# An antibody Fv against UPF0102 protein SAMN04488242_1074

The starting design is an antibody Fv modelled against the UPF0102 protein SAMN04488242_1074 from Actinomycetes. All structures and binding outcomes here come from computation, and none has been measured.

Target sequence: MVRLGKVSRALGNHGERCAARYLETLGLEIVERNWRCPRGELDIVAFDPAEDTLVFVEVKTRSGPGFGSPLEAITYAKARRLYQLALLWLGSSGRRARHIRVDGVGVLFGGGAPQISHIRGIAS

Starting design: VH: EVQLLESGGGLVQPGGSLRLSCAASGFTFSDASFSWVRQAPGKGLEWVSSIRRVRGRTYYADSVKGRFTISRDNSKNTLYLQMNSLRAEDTAVYYCAREADLFGSVREDEDVWGQGTTVTVSS VL: QAVLTQPASLSASPGASASLTCTLRSGKSLGNKGVYWYQQKPGSPPQYLLRYFSDLLKQQGSGVPSRFSGSKDASANAGILLISGLQSEDEADYYCMIDLPRSNVFGGGTKLTVL

Backbone model:
């Protein structure tokens, strides 16, 4: 019997923790999680000190293969919105950076260790 | 208030070496990123090298990589460019500049340029 | 590998406006990059004018008149420096630059003549 993957709140929270840990293995520093404002939310804000870049990360979590890769859910419209939210976060945070980037991190849970996929620099 | 002053330019033969200095004042030197930018006679601006405030990372244009070394001495508020294996195409006015962050609200954190120092590589 | 292309020259009359373009080649989007603008007069070092990322994230250099402004044309993948109310002292070379994580890239410059 094949079940379609479904993301619950608990699974989504676990996926985000996996994504954060993965980003830390790349040398990124986690600056913010689950930032919200009236216009939307940002899953992870990270900082890459090697490139002086603030990285705004959308995390998509899936279980099972029924919905394709987790990152297929990140459309151009969503990327554009994430970019707008990133600018709002920057304005409210007072944080300094030379560069920003929007990334997608997919976390797929299935019969073993989670599979991570990472798209760097999603275009707006 | 903010000042950058380059020195150390001069005439040198191909294959020679020079060290440029950039003395800085009027701001917190250790909290800044810097670049060297050159301008050959009658030509446009060309980025040469940067040293970033975050972890002191250094970057170089392909044309100078392996020959030039950017460095800083925070105790002397001075930026350096060590130029080795000089070539005729390195002839230019060399500027140091403080790099402003793109994202930030600090009003005093804007690009500032020095007056330049001339390097002539000729036999 | 990024290439910024600027027109070599542009002429405009005193009191008019000049729109200086800075086009990013190589298939990369300018939409996630800051565009920096500099003015250089003969015999002088370049001077910072402004930077523009978006209307929410832009900065005017100290002492730079408000008649200088930055923008982007997304369809042309270009940064724009607009100079309104042109004055004779605005005659200069103008350079754009983008700041990449591991490099900076300058445009070739535009010589603005005020006739």
């Amino acid at each position: 019997m094949v079940r379609l993957g479904k993301v619950s709140r608990a699974l989504g929270n676990h996926g985000e923790r996996c994504a954060a840990r993965y980003l830390e293995t790349l040398g990124l520093e986690i600056v913010e999680r689950n930032w919200r404002c009236p216009r939307g939310e940002l899953d992870i804000v990270a900082f890459d000190p090697a490139e002086d870049t603030l990285v705004f990360v959308e995390v998509k979590t899936r279980s099972g293969p029924g919905f394709g890769s987790p990152l297929e859910a990140i459309t151009y419209a969503k990327a554009r919105r994430l970019y707008q939210l990133a600018l709002l976060w920057l304005g409210s945070s007072g944080r300094r950076a030379r560069h920003i980037r929007v990334d997608g991190v997919g976390v797929l849970f299935g019969g073993g260790a989670p599979q991570i996929s990472h798209i760097r620099g999603i275009a707006s | 208030e903010v000042q950058l002053l380059e020195s150390g330019g001069g005439l040198v033969q191909p294959g020679g070496s020079l060290r440029l200095s950039c003395a800085a004042s009027g701001f917190t030197f250790s909290d800044a990123s810097f670049s060297w930018v050159r301008q050959a006679p009658g030509k446009g601006l060309e980025w040469v090298s940067s040293i970033r405030r975050v972890r002191g990372r250094t970057y170089y244009a392909d044309s100078v990589k392996g020959r030039f070394t950017i460095s800083r001495d925070n105790s002397k508020n001075t930026l350096y460019l060590q130029m080795n294996s000089l070539r005729a195409e390195d002839t230019a006015v060399y500027y140091c500049a403080r790099e402003a962050d793109l994202f930030g609200s600090v009003r005093e954190d804007e690009d500032v340029w020095g007056q330049g120092t001339t390097v002539t590589v000729s036999s | 590998q990024a290439v910024l292309t600027q027109p070599a020259s542009l002429s405009a009359s005193p009191g008019a406006s000049a729109s200086l373009t800075c086009t990013l080649r190589s298939g990369k989007s300018l939409g996630n990059k800051g565009v920096y603008w500099y003015q250089q007069k003969p015999g002088s070092p370049p001077q910072y004018l402004l930077r523009y990322f978006s209307d929410l994230l832009k900065q005017q250099g100290s002492g730079v008149p408000s008649r200088f402004s930055g923008s982007k044309d997304a369809s042309a993948n270009a940064g724009i420096l607009l100079i309104s109310g042109l004055q004779s002292e605005d005659e200069a070379d103008y350079y754009c630059m983008i700041d990449l994580p591991r490099s900076n890239v300058f445009g070739g410059g535009t010589k603005l003549t005020v006739l």

Numbering is sequential along each chain. Binder residues carry VH or VL, and residues without a prefix belong to the target.

CDR-H3 lies along the target's Arg96 to Ile100 stretch. VH Asp101 and VH Asp109 form salt bridges with Arg96, as does VH Asp31 from CDR-H1, while VH Glu99 and VL Asp99 pair with Arg98. CDR-H2 covers the region from Phe47 to Asp52, and CDR-L1 and CDR-L2 meet the helix carrying Tyr83 and Leu87. Each mutant is built on the running best, initially this design.

## The heavy-chain loops and CDR-L2

Substituting VH Glu99 to Trp and VH Phe103 to Trp is predicted to impair binding severely. Originally, VH Glu99 pairs with Arg98, and VH Phe103 rests against Leu90 and Ala97 through Ile100. The mutant cannot be placed reliably, so its contacts are unknown. Losing a charge partner and fitting two bulky indoles into CDR-H3 are both plausible costs.

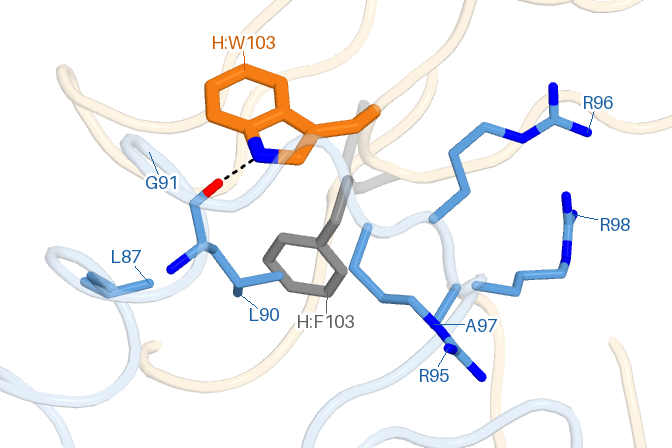
VH Phe103 to Trp, with the old side chain gray, the new one orange, and target residues including Leu90, Ala97 and Arg98 blue. Dashes in these pictures mark polar contacts in a single prediction; some don't hold up in repeat predictions, and the text doesn't count them.

Pairing VH Phe103 to Trp with VL Phe53 to Leu is expected to leave the binder far less potent than the running best. VL Phe53, in CDR-L2, spans Tyr83, Leu87 and Ile100, a hydrophobic patch that leucine might cover less fully. Again no dependable pose emerges. Suspicion falls on the tryptophan shared with the previous mutant, but neither mutant isolates it.

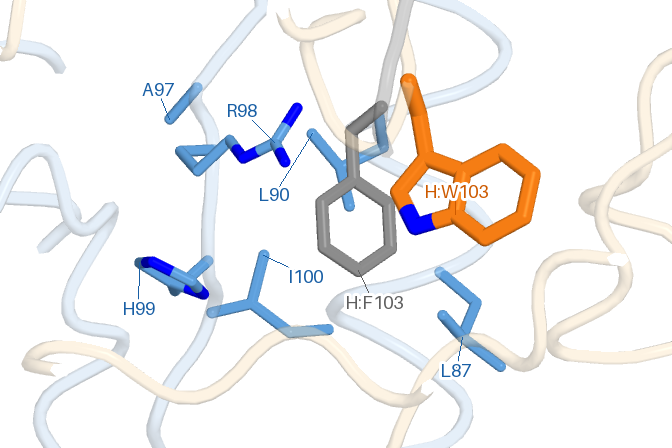
VH Phe103 to Trp beside target Leu87, Leu90 and Ala97 through Ile100.

In the mutant with VH Tyr59 to Gly and VH Asp109 to Pro, predicted recognition of the target is far poorer than in the running best. The substitutions remove side chains that hydrogen-bond to the Ala50 backbone and form a salt bridge with Arg96, respectively. Flexible glycine and rigid proline could also reshape their loops, though the pose is too uncertain to tell.

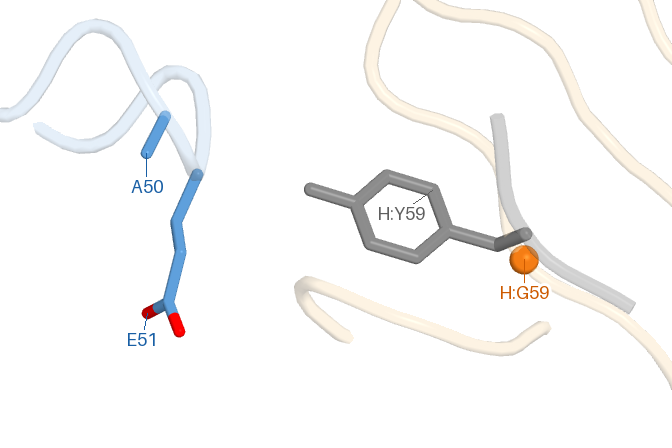
VH Tyr59 to Gly near target Ala50 and Glu51.

With VH Val54 to Leu and VH Leu102 to Glu, modelled binding is badly compromised. VH Val54 fits against Phe47, Pro49 and Asp52, while VH Leu102 lies on Arg98 and shares a backbone hydrogen bond with Ala97. Glutamate might seem a natural partner for the arginine, yet the mutant has no trustworthy pose. Crowding in CDR-H2 or lost nonpolar packing in CDR-H3 could be responsible.

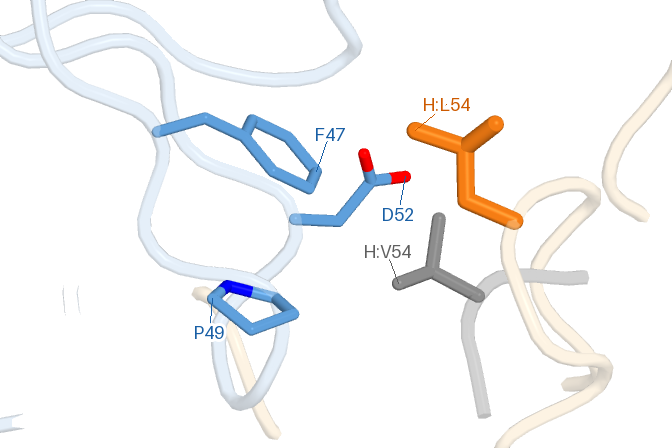
VH Val54 to Leu among target Phe47, Pro49 and Asp52.

## CDR-L3, CDR-L1 and the tip of CDR-H3

VL Pro101 to Ile: predicted binding improves, and this mutant becomes the running best. Both side chains sit against Glu51 and His99, so a change in fit or loop flexibility may be what helps. Elsewhere, VH Arg57 gains a hydrogen bond to the Ala50 backbone. Against that, VH Arg55 loses its salt bridge with Glu29, and packing lapses between VH Arg52 and Arg98 and between VH Phe103 and Ala97. The contacts alone do not explain the gain.

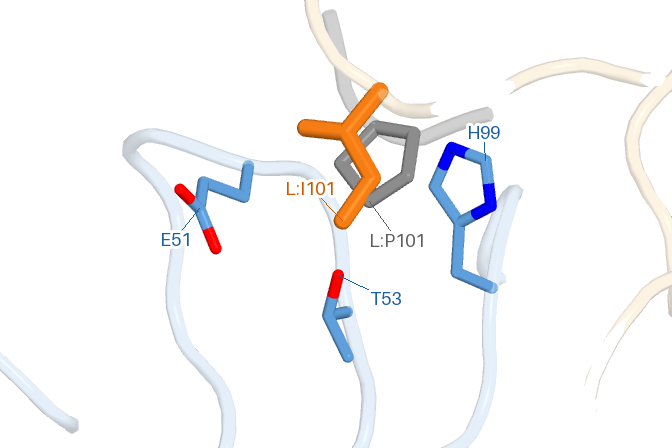
VL Pro101 to Ile beside target Glu51, Thr53 and His99.

Combining VH Phe103 to Ser with VL Gly31 to Phe is predicted to improve binding greatly, and both are carried forward. VH Ser103 gives up packing on Leu90 but keeps the backbone bond with Ala97 and adds hydrogen bonds to the Arg95 and Ala97 backbone. VL Gly31 only grazes Ser124, whereas VL Phe31 lies against Arg80 and Tyr83. A small hydroxyl suits exposed backbone, and a phenyl ring suits flat arginine and tyrosine surfaces, but their contributions cannot be separated.

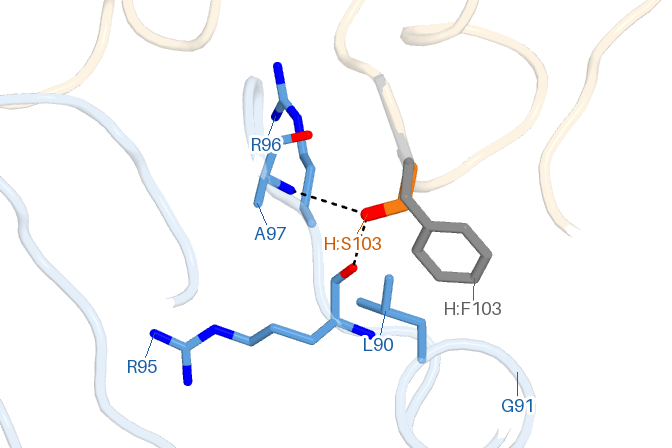
VH Phe103 to Ser near target Leu90, Arg95, Arg96 and Ala97.

In the VH Gly104 to Arg mutant, modelled recognition is poorer than in the running best. The glycine brushes Arg95 and Arg96, while the arginine makes only faint contact with Gly91, and VH Asp101 stops packing against Arg96 and Arg98. A long positive side chain may be unwelcome near these arginines, or the loop may need glycine's flexibility.

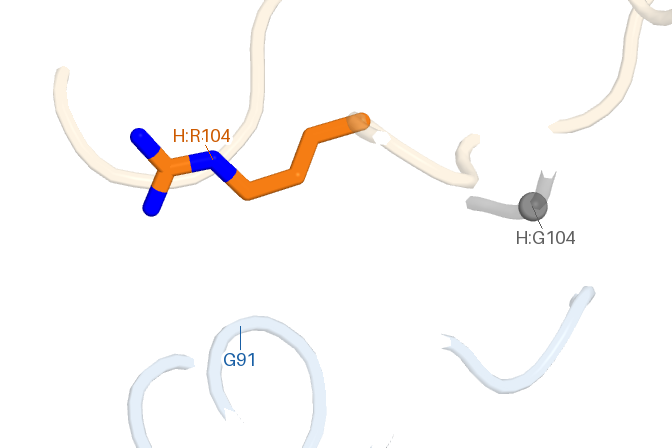
VH Gly104 to Arg near target Gly91, with the old binder overlaid on the new pose.

With VL Leu100 to Pro, binding is expected to be compromised. The leucine has no persistent target contact in the running best, the proline just skims His99, and VL Asp99 gains a backbone hydrogen bond to His99. None of this accounts for the decline, which may come from proline restricting the shape of CDR-L3.

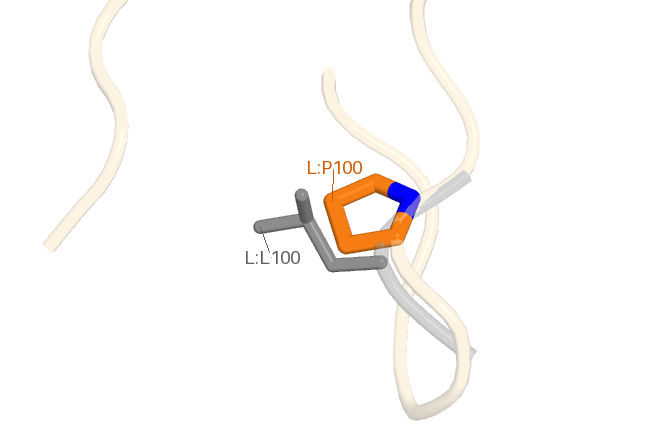
VL Leu100 to Pro, with no target residue near enough to draw.

## Around target Arg96 and Arg98

VL Asp99 to Lys: computed binding deteriorates sharply versus the running best. The aspartate forms a salt bridge with Arg98 and a hydrogen bond with His99, and packs against both. The lysine mutant has no reliable pose. Repulsion is a likely cause, since the substitution puts a positive charge where Arg98 has been meeting a negative one.

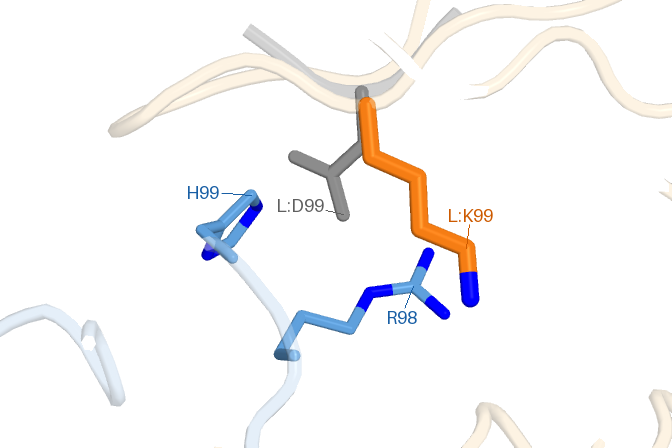
VL Asp99 to Lys beside target Arg98 and His99, with the mutant overlaid on the earlier design's pose.

Together, VH Asp101 to Glu and VL Leu57 to Phe are predicted to impair binding severely. The longer acid keeps its salt bridge and packing with Arg96 but leaves Ala97 and Arg98. VL Phe57 reaches Leu90 as well as Leu87, and VH Leu102 picks up His99. However, VL Leu56 comes off Leu87, and VH Ser103 loses its bond to Arg95 and its backbone pairing with Ala97. Either larger side chain might be displacing its neighbours.

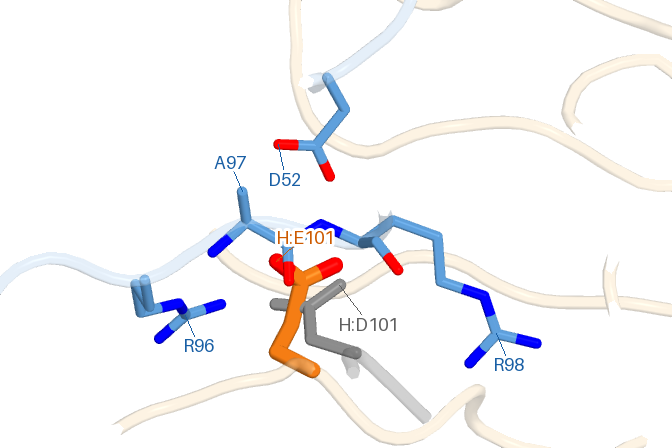
VH Asp101 to Glu among target Asp52, Arg96, Ala97 and Arg98.

In the mutant with VL Asp99 to Asn and VL Leu100 to Pro, recognition is expected to be poorer than in the running best. Neutral asparagine stays against Arg98 without the salt bridge and bonds to His99 through its backbone, while the proline scarcely reaches His99. VH Arg52 gains packing on Arg98, but VH Val54 loses it on Phe47, as does VH Asp101 on Arg96. Because the proline is unfavorable alone, the asparagine's effect is unclear.

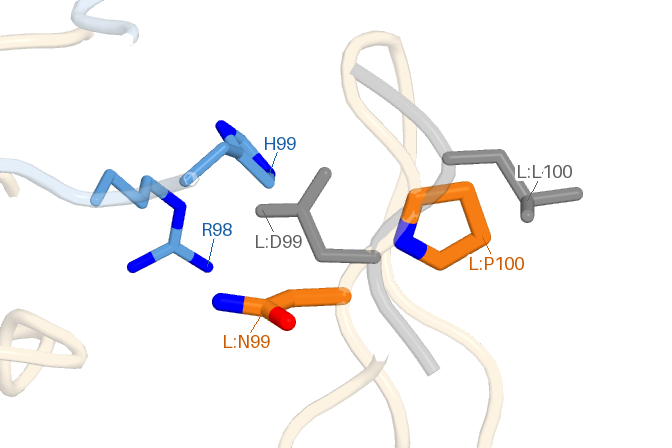
VL Asp99 to Asn and VL Leu100 to Pro beside target Arg98 and His99.

Joining VH Gly104 to Arg with VL Leu100 to Pro is predicted to make the binder much less potent than the running best. The arginine now rests on Gly91, and the proline again skims His99. VH Leu102 and the VL Asp99 backbone gain contacts with His99, while VH Ser103 loses its hydrogen bond to Arg95. Each substitution is unfavorable alone, and their costs appear to accumulate despite the new contacts.

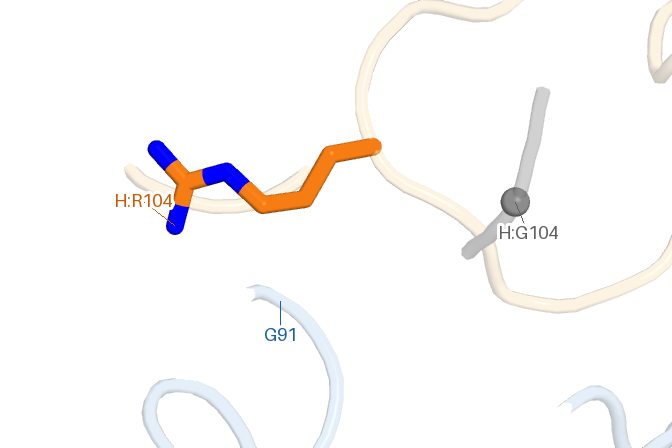
VH Gly104 to Arg and target Gly91, with the old binder superimposed on the new pose.

## The CDR2 flanks and the CDR3 loops

With VH Arg55 to Tyr and VL Leu56 to Phe, binding is expected to suffer heavily. Each aromatic keeps its predecessor's partner, Pro49 for VH Tyr55 and Leu87 for VL Phe56, but VL Phe31 loses its packing on Arg80. Added bulk or the lost charge may shift the Fv, although the contacts hardly explain so large a decline.

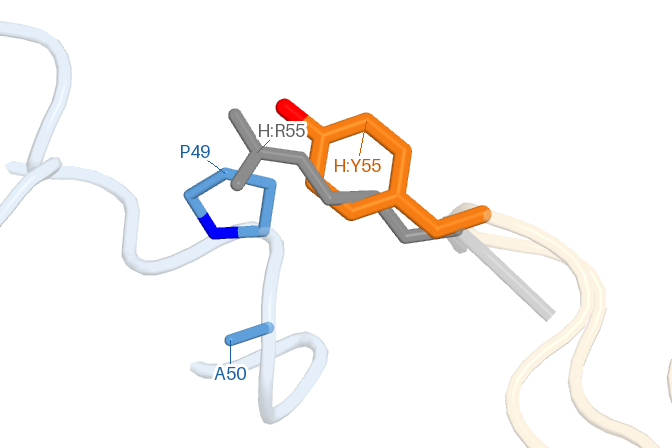
VH Arg55 to Tyr near target Pro49 and Ala50.

VH Asp101 to Glu, VL Asn32 to Asp and VL Asp99 to Asn: predicted binding improves, and all three enter the running best. VH Glu101 retains the Arg96 salt bridge and packs on Arg96 and Ala97, though no longer on Arg98. VL Asp32 trades a hydrogen bond and packing with Tyr83 for glancing contacts with Tyr83, Ile100 and Ser124. VL Asn99 keeps only its packing on Arg98.

Elsewhere, VH Arg52, VH Leu102 and VH Ser103 gain packing on Arg98, His99 and Arg96, respectively. VH Arg53 loses its salt bridge with Asp52, and Arg98 loses packing from VH Glu99 and a backbone bond from VH Ala100. These exchanges offer no clear explanation. The VL substitutions move a negative charge without changing the total, which might matter, but no single substitution can be credited.

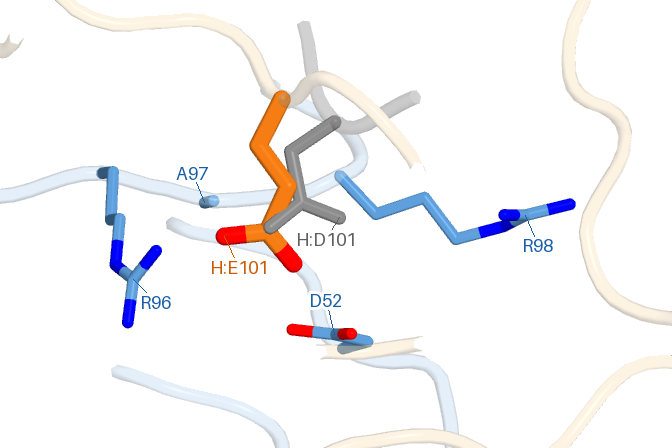
VH Asp101 to Glu with target Asp52 and Arg96 through Arg98.

Substituting VH Leu102 to Tyr and VL Ser103 to Ala is predicted to weaken binding greatly. The tyrosine keeps the leucine's contacts and adds Ile100. VL Asn99 gains a hydrogen bond to Arg98, and VH Arg53 regains Asp52. However, the backbone bonds from VL positions 100 and 103 to Arg98 disappear, along with packing of VH Glu101 on Arg96 and VL Leu56 on Leu87. Either substitution could be disturbing how CDR-L3 holds Arg98.

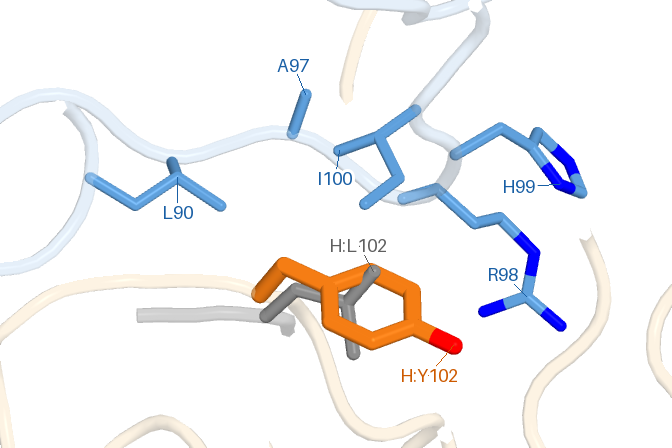
VH Leu102 to Tyr beside target Leu90 and Ala97 through Ile100.

On this background, VL Leu100 to Pro is expected to render the binder less potent than the running best. The leucine backbone now bonds to both Arg98 and His99, and proline keeps only the Arg98 bond. The VL Asn99 backbone picks up His99 and VH Arg53 regains Asp52, but VH Glu101 loses packing on Arg96. Proline lacks an amide hydrogen, yet it also costs when the leucine has no lasting contact, so backbone restriction better fits both cases.

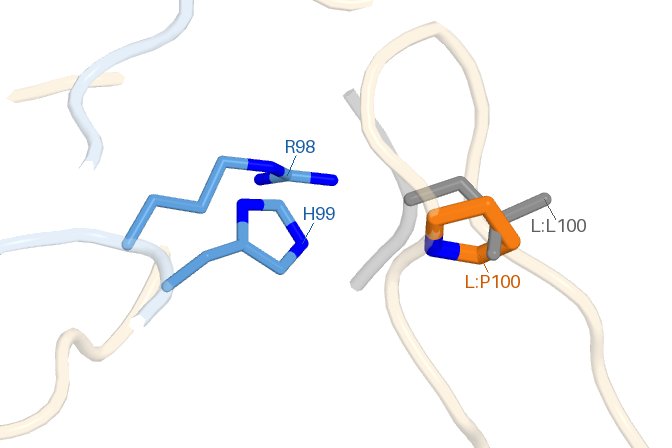
VL Leu100 to Pro near target Arg98 and His99.

## The whole interface

The best design overall carries VH Asp101 to Glu, VH Phe103 to Ser, VL Gly31 to Phe, VL Asn32 to Asp, VL Asp99 to Asn and VL Pro101 to Ile. It is predicted to bind far better than the starting design, with a confidently modelled interface.

Final design: VH: EVQLLESGGGLVQPGGSLRLSCAASGFTFSDASFSWVRQAPGKGLEWVSSIRRVRGRTYYADSVKGRFTISRDNSKNTLYLQMNSLRAEDTAVYYCAREAELSGSVREDEDVWGQGTTVTVSS VL: QAVLTQPASLSASPGASASLTCTLRSGKSLFDKGVYWYQQKPGSPPQYLLRYFSDLLKQQGSGVPSRFSGSKDASANAGILLISGLQSEDEADYYCMINLIRSNVFGGGTKLTVL

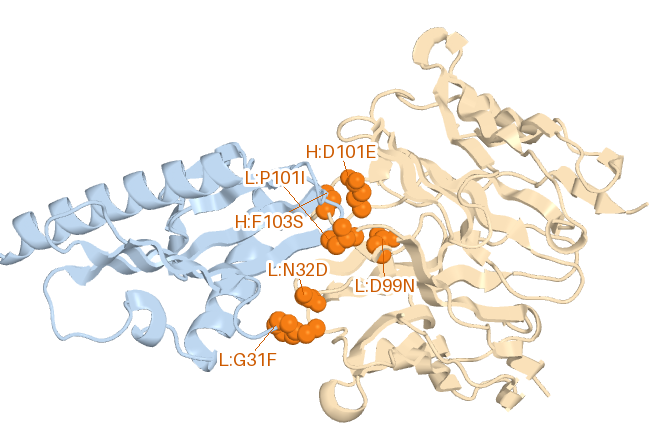
The final complex, with the target pale blue, the binder pale orange, and side chains that differ from the start as orange spheres.

The predictions favor acids around the target's arginines, with VH Asp31, VH Glu101 and VH Asp109 at Arg96, and VH Glu99 at Arg98. They also favor a CDR-L3 that hydrogen-bonds to Arg98 through VL Leu100, VL Ser103 and VL Asn104, while VH Leu102 pairs with the Ala97 backbone. VL position 99 accepts aspartate or, in suitable company, asparagine.

Along the helix, the preferred side chains are hydrophobic, with VL Phe31 against Arg80 and Tyr83, and VL Phe53, VL Leu56 and VL Leu57 around Leu87. VL Phe31 is supported only jointly with a small polar serine at VH position 103. Isoleucine at VL position 101, against Glu51 and His99, is favored on its own, and VH Val54 covers Phe47 and Pro49.

The predictions argue against positive charge at VL position 99 or VH position 104, and against proline at VL position 100. Larger aromatics in CDR-H3 or the CDR2 loops also look risky, even where they add contacts, although that evidence comes entirely from combined substitutions.